Target, a T9SS type A sorting domain-containing protein from Spirosoma: TTQTAEVEITGVETQGLQLNLIDLQGKVLHQRSIQQAESTQRVSVPMAEGSGLFLLNVSTSTQRQQVKLMKP

Starting nanobody (VHH): QVQLVESGGGLVQAGGSLRLSCAASGSISGPYDMGWYRQAPGKERELVAAIYSSGRIEYADSVKGRFTISRDNAKNTVYLQMNSLKPEDTAVYYCNFAITYYGPRRNIRISYWGKGTPVTVSS

This is the structural model for those sequences.
């Protein structure tokens, strides 16, 4: 739906993951923790209603990656 | 935000044709893969057809020669022309836009799904 993005993460099998959905002011809107990632890890992320750019921060113990979630 | 609006489904007799459309509203940027998936009752969602950002096209074996995917990048719209429909094509058809962010050791793929448009093919 328009309020949910499906996030699929590969290359992190067996690692712990932290996902933070963040607005442009740095407010954390949604958090998920996964203790032991699958070979193809899927996470549904609820998107805030309204327009705007959101950032998804995906972290393991060794890596951080920030990706954009949809611009209205 | 991205909204995917599907249209074109319905009831059709075997041997008939339908054309599905899926338009992304709002401003989207980036090299999206676009595609159609379907889910029949009691079954898992399966790929029907995809047109990748590279331009490569993929079809499920069950629809090759009968279905054609196309897109209009100016309208952010993907189409599925379904010919020679069979009762086994009956399903809810979902459109999907997806983009992959590649990293040195991991990839993150973001997908947006439509609500689905039901297609029923009567014998």
């Amino acid at each position: 739906t328009t309020q949910t993005a499906e996030v699929e993460i590969t290359g992190v099998e067996t690692q712990g993951l932290q996902l933070n959905l963040i607005d442009l002011q740095g407010k954390v809107l949604h958090q998920r923790s996964i203790q032991q990632a699958e070979s193809t890890q899927r996470v549904s992320v609820p998107m805030a209603e309204g327009s705007g750019l959101f950032l998804l921060n995906v972290s393991t113990s060794t890596q951080r990656q920030q990706v954009k979630l949809m611009k209205p | 935000q991205v909204q995917l609006v599907e249209s074109g489904g319905g009831l059709v007799q075997a041997g008939g044709s339908l054309r599905l459309s899926c338009a992304a509203s709002g401003s989207i940027s980036g090299p999206y893969d676009m595609g159609w998936y379907r889910q029949a009752p009691g079954k898992e969602r399966e790929l029907v057809a995809a047109i990748y950002s590279s331009g490569r096209i993929e079809y499920a074996d069950s629809v090759k020669g009968r279905f054609t995917i196309s897109r209009d990048n100016a309208k952010n719209t993907v189409y599925l022309q379904m010919n020679s429909l069979k009762p086994e094509d009956t399903a809810v058809y979902y459109c999907n836009f997806a983009i992959t962010y590649y990293g040195p050791r991991r990839n993150i793929r973001i997908s947006y799904w439509g609500k689905g448009t039901p297609v029923t093919v009567s014998s």

The site consists mainly of target strands spanning T4 to T10 and R64 to M70, together with L56, V58 and neighboring loops. The nanobody, numbered sequentially along its chain, engages it chiefly through CDR3. Binder N107, R109 and S111 form backbone hydrogen bonds with target T10, E8 and E6, respectively, pairing like an added β-strand. Between them, binder I108 and I110 rest against mostly nonpolar side chains. All structures and outcomes described here are computed predictions, not measurements.

Substitutions always refer to the binder and lie in CDR3 unless noted. Each variant is built on and compared with the current lead, initially the starting nanobody.

## Variant 1: R106E + I110S + Y112M

R106 lies against target G11, V12 and V58, hydrogen bonding to Q65 and the V58 backbone. I110 contacts target V7 and L69, while Y112 covers target A5 and bonds to the M70 backbone.

The calculation strongly disfavors this variant and finds no reliable binding pose. Placing charged or polar groups against nonpolar surfaces may be costly, but the individual effects cannot be separated.

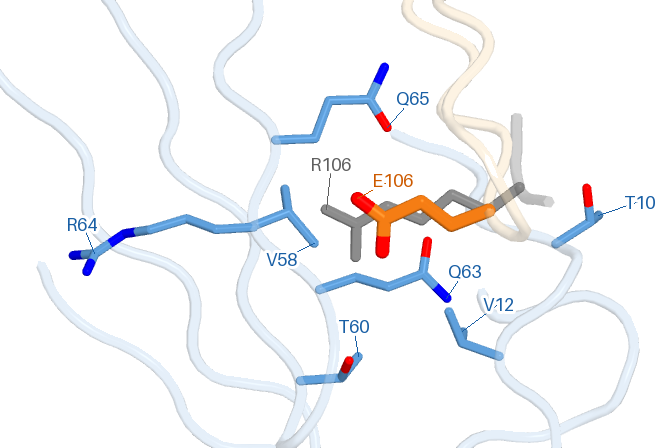
R106E near target V12, V58 and Q65, with the old side chain gray, the new one orange and target residues blue. Each close-up shows one of several predicted models, with close polar atoms joined by dashes; some don't hold up in repeat predictions, and the text doesn't count them.

## Variant 2: I108Y + R109N + Y112I

I108 sits among target I9, V58, Q65 and V67. R109 pairs with the target E8 backbone, and Y112 meets target A5 and M70.

Affinity is expected to fall sharply, and the complex cannot be modelled with confidence. Tyrosine may crowd position 108, while asparagine is a poor strand former, though neither explanation is tested alone.

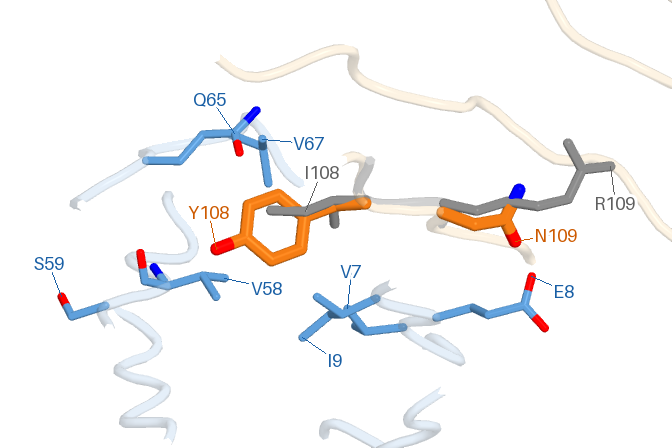
I108Y + R109N laid onto the earlier design's pose, near target E8, I9, V58 and V67.

## Variant 3: Y101W + R105K + Y112D

Y101 contacts target V67 and hydrogen bonds to the K68 backbone. R105 only grazes target T10, G11 and Q63, and Y112 again gives up its place over target A5.

This combination is also heavily disfavored, with no dependable pose. All three variants so far replace Y112, suggesting that it matters, although each carries other substitutions.

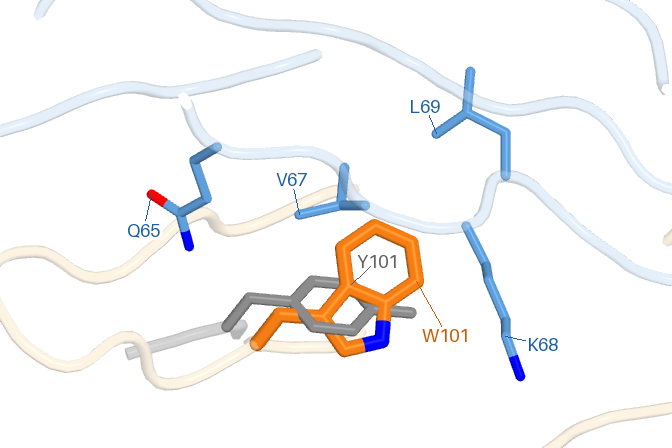
Y101W laid onto the earlier design's pose, beside target V67, K68 and L69.

## Variant 4: Y101F

This substitution removes just the hydroxyl from Y101, which touches target V67 and bonds to the K68 backbone.

Predicted affinity is essentially unchanged, so the starting design remains the current lead. F101 keeps the V67 contact without the hydrogen bond. Elsewhere, binder Q1 bonds to the target T1 backbone and binder R105 settles against target Q63. The hydroxyl appears dispensable.

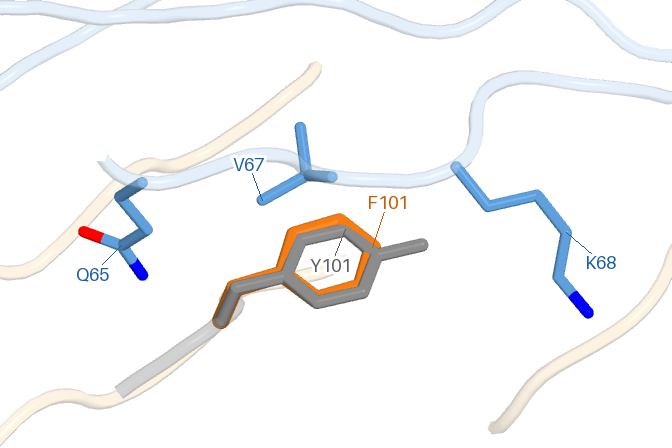
Y101F beside target Q65, V67 and K68.

## Variant 5: R106I

R106 reaches across target G11, V12 and V58, making hydrogen bonds to Q65 and the V58 backbone.

Isoleucine is expected to enhance affinity, and this variant becomes the current lead. I106 loses the hydrogen bonds and rests against target V12 and Q63, while binder R105 also gains contact with Q63. A compact hydrophobic residue probably suits this partly nonpolar patch because it avoids the cost of stripping water from a charge.

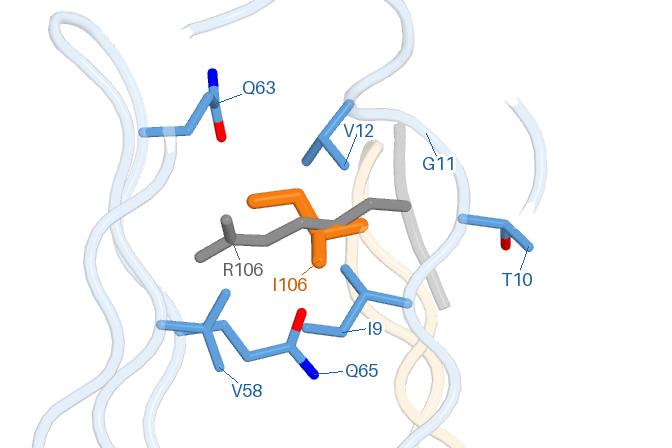
R106I among target V12, V58, Q63 and Q65.

## Variant 6: Y102R

Y102 lies at the margin of the interface, brushing target Q65.

The calculation shows no clear preference, and the substitution is not kept. R102 has the same marginal contact, which likely explains why so different a side chain matters so little.

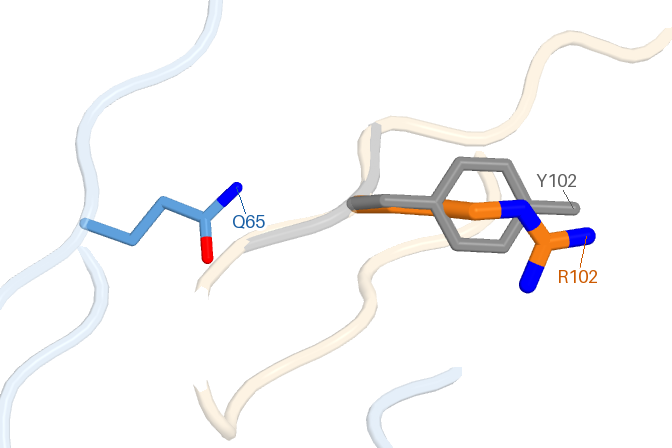
Y102R near target Q65.

## Variant 7: Y101L + I108F + S111T

In the current lead, Y101 engages target V67 and K68, I108 contacts target V58, Q65 and V67, and S111 pairs with the target E6 backbone.

These substitutions are expected to reduce affinity. L101 retains V67 but loses the K68 bond, F108 additionally reaches I9, and T111 preserves the pairing. Binder I106 also gains contact with target Q65. The contacts do not explain the decline; a ring at 108 may fit awkwardly, or leucine may be a poor replacement for the ring at 101.

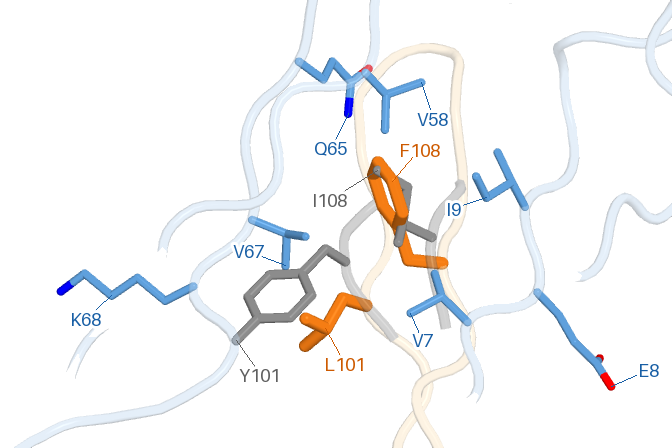
I108F + Y101L near target I9, V58, V67 and K68.

## Variant 8: Y101L + R109H + S111V

Here the Y101 contact with target V67 and K68 is altered along with R109 and S111, which pair with the backbones of target E8 and E6.

The variant is strongly disfavored and yields no trustworthy pose. Losing the ring at 101 may contribute, as may losing the positive charge at 109 opposite acidic E8.

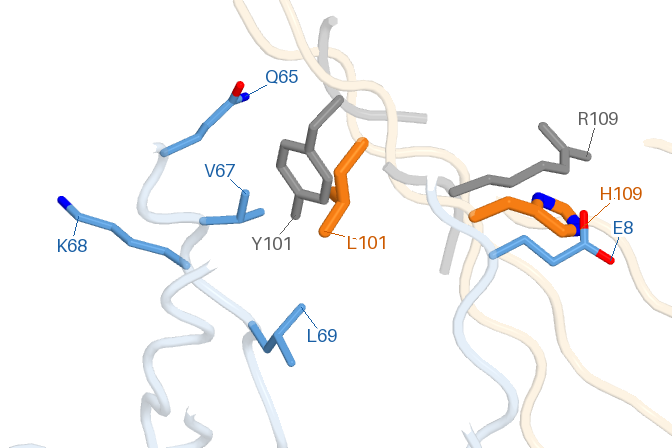
R109H + Y101L near target E8, V67 and K68.

## Variant 9: R105T

R105 now leans against target Q63.

Threonine leaves the expected affinity about the same and is not adopted. T105 hydrogen bonds to Q63, while binder framework residue V2 loses contact with target M70. One modest interaction with Q63 seems to stand in for another.

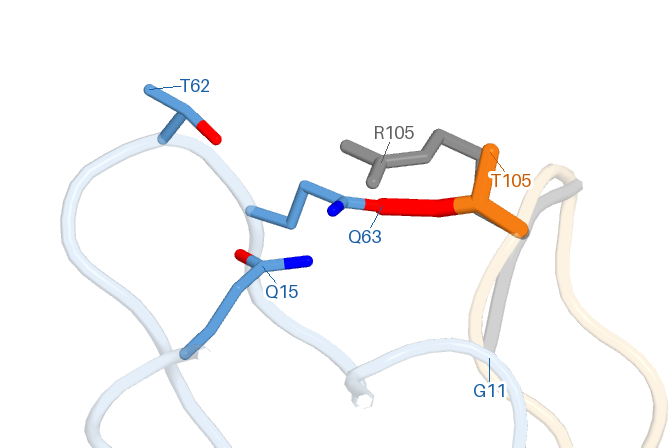
R105T near target T62 and Q63.

## Variant 10: R105G + I108Y

R105 contacts target Q63, and I108 sits against target V58, Q65 and V67.

The calculation disfavors the pair. G105 merely skims target T10 and G11. Y108 adds contact with I9 and a hydrogen bond to Q65, but binder Y101 loses its bond to target K68. As with F108, more contact accompanies a poorer prediction. The ring may displace its neighbors, although glycine could also loosen the loop.

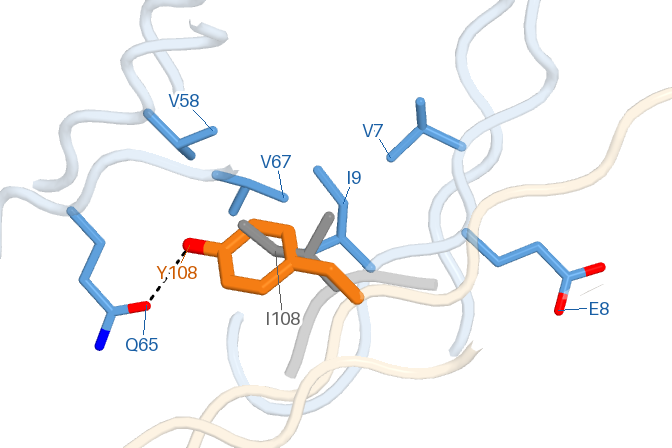
I108Y among target I9, V58, Q65 and V67.

## Variant 11: Y101F + I110V

Y101 touches target V67 and bonds to the K68 backbone, while I110 contacts target V7 and L69.

Together the substitutions are expected to enhance affinity, and both enter the current lead. V110 keeps only L69, and F101 now reaches L69 as well as V67. Binder V2 loses target M70, and binder I108 loses target V67. The smaller valine may let the phenyl ring settle against L69. Y101F alone was neutral earlier, but I110V is never tested alone, so the gain belongs to the pair.

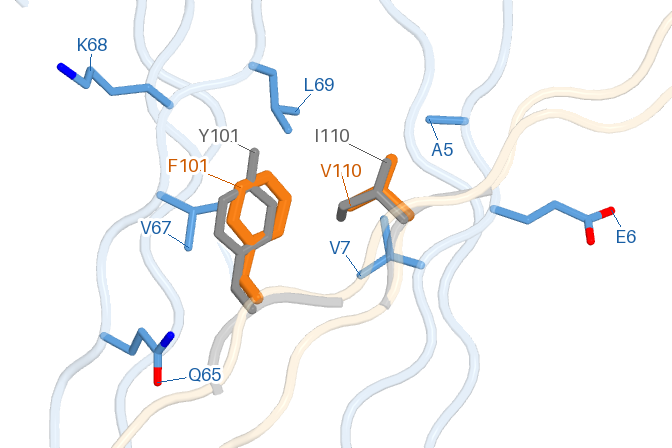
I110V + Y101F near target V7, V67 and L69.

## Variant 12: Y102R

Y102, still only in glancing contact with target Q65, is replaced in the updated lead.

Again the predicted affinity hardly moves, and the current lead stands. R102 stays peripheral, so the nearby substitutions appear to have given it no new role.

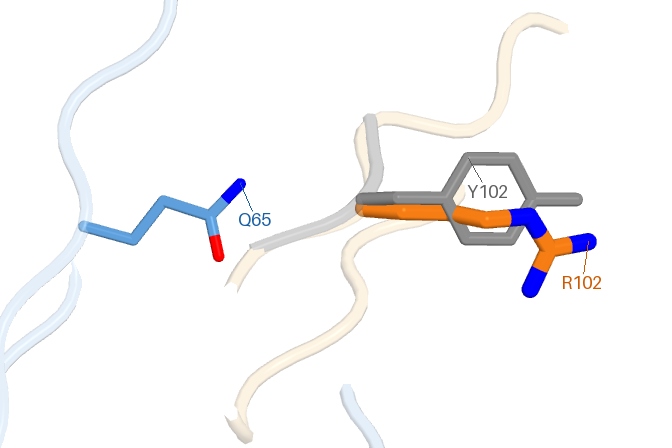
Y102R beside target Q65.

## Variant 13: S27K + I106M + R109V

S27, in CDR1, lightly touches target M70 and P72. I106 contacts target V12 and Q63, and R109 pairs with the target E8 backbone.

A reduction in affinity is expected. K27 makes no persistent contact, V109 keeps the pairing, and M106 extends to target I9, V58 and Q65. However, binder F101 loses target L69 and binder R105 loses target Q63. The longer methionine may disturb the loop's fit, though the other substitutions could be responsible.

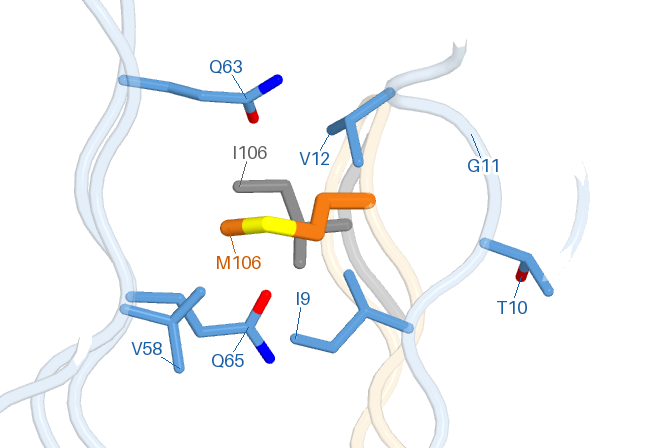
I106M among target I9, V12, V58, Q63 and Q65.

## Variant 14: G30S + S111K

G30, in CDR1, has no lasting contact with the target. S111 pairs with the target E6 backbone.

The calculation is indifferent to this variant, which is set aside. S30 stays clear of the target, while K111 keeps the pairing and forms salt bridges with target E6 and E8. Binder Q1 also gains a backbone bond to target M70. The salt bridges may yield little because water competes well for surface charges.

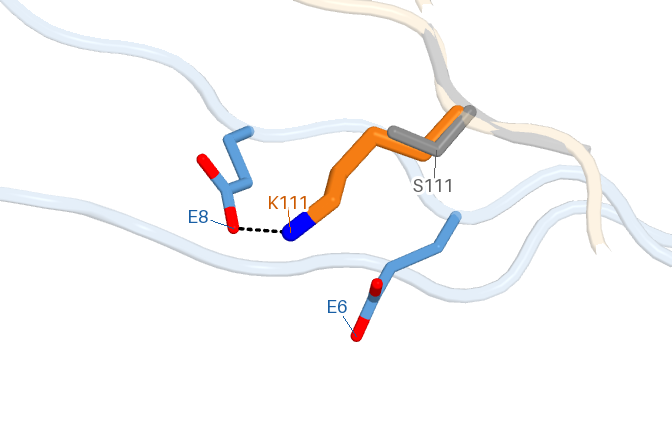
S111K beside target E6 and E8.

## Variant 15: I106Q + S111R

I106 rests against target V12 and Q63, and S111 bonds through its backbone to target E6.

This pair is expected to reduce affinity. Q106 keeps those contacts and adds a hydrogen bond to Q65, R111 forms salt bridges with E6 and E8, and binder F101 loses target L69. Since lysine at 111 was tolerated, the polar residue at 106 is the likelier cause, though it is not isolated.

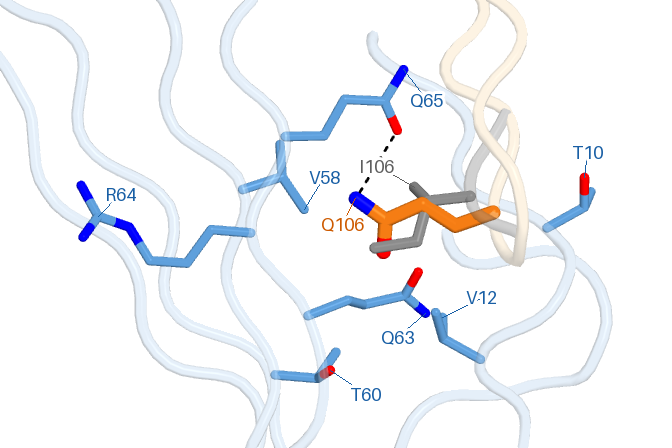
I106Q near target V12, Q63 and Q65.

## Variant 16: P31L + Y102R + R105T

P31, in CDR1, makes no stable target contact. Y102 brushes target Q65, and R105 lies against target Q63.

The combination is favored by the calculation and becomes the current lead. L31 remains off the target, R102 remains marginal, and T105 both contacts and hydrogen bonds to Q63. Y102R and R105T were each neutral in earlier variants, so the contacts do not readily explain the gain. The substitutions may cooperate, or P31L may act indirectly through loop shape.

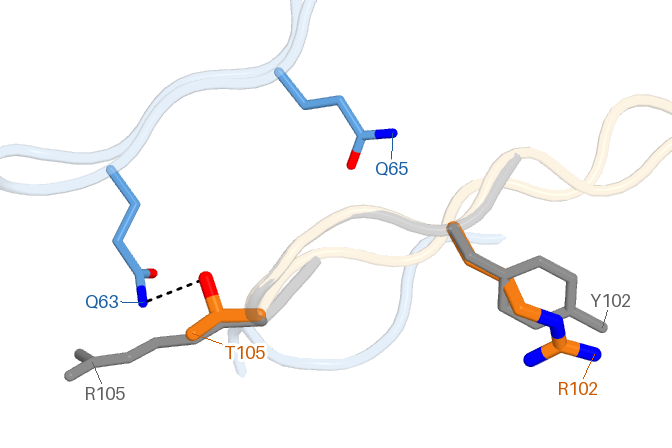
R105T + Y102R near target Q63 and Q65.

## The resulting design

Variant 16 is the best design overall, carrying P31L + Y101F + Y102R + R105T + R106I + I110V. Its predicted affinity is much higher than that of the starting nanobody, and its interface is modelled with moderate confidence.

Final sequence: QVQLVESGGGLVQAGGSLRLSCAASGSISGLYDMGWYRQAPGKERELVAAIYSSGRIEYADSVKGRFTISRDNAKNTVYLQMNSLKPEDTAVYYCNFAITFRGPTINIRVSYWGKGTPVTVSS

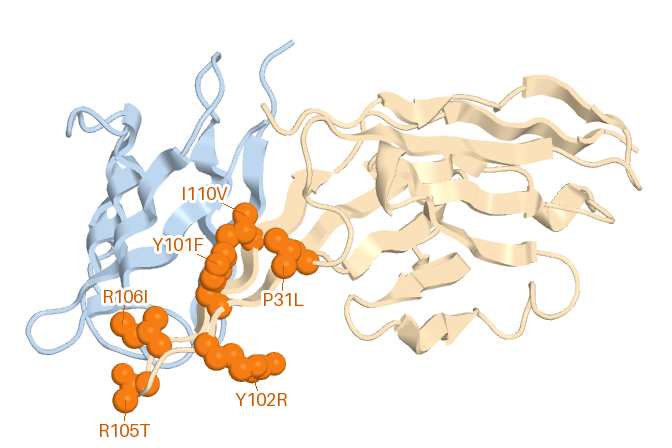
The whole final complex, with the target pale blue, the binder pale orange and side chains that differ from the start as orange spheres.

## What the target wants from a binder

The predictions favor a CDR3 strand in which binder positions 107, 109 and 111 pair with target T10, E8 and E6, supported by compact hydrophobic side chains. These are isoleucine at 106 against target V12 and Q63, isoleucine at 108 against target V58 and Q65, and valine at 110 joining phenylalanine at 101 on target L69. Binder Y112, over target Q3 and A5, and framework W113, hydrogen bonded to target E6, complete the interface. Threonine at 105 suits target Q63, while position 102 accepts either tyrosine or arginine.

The calculation disfavors variants with a ring at 108, a polar or longer residue in place of I106, leucine or tryptophan at 101, or any tested replacement of R109 or Y112. These cautions come from combined substitutions and are therefore provisional. Added salt bridges to target E6 and E8 bring no evident benefit, and the predictions generally favor a snug nonpolar fit along the paired strand over simply adding contacts.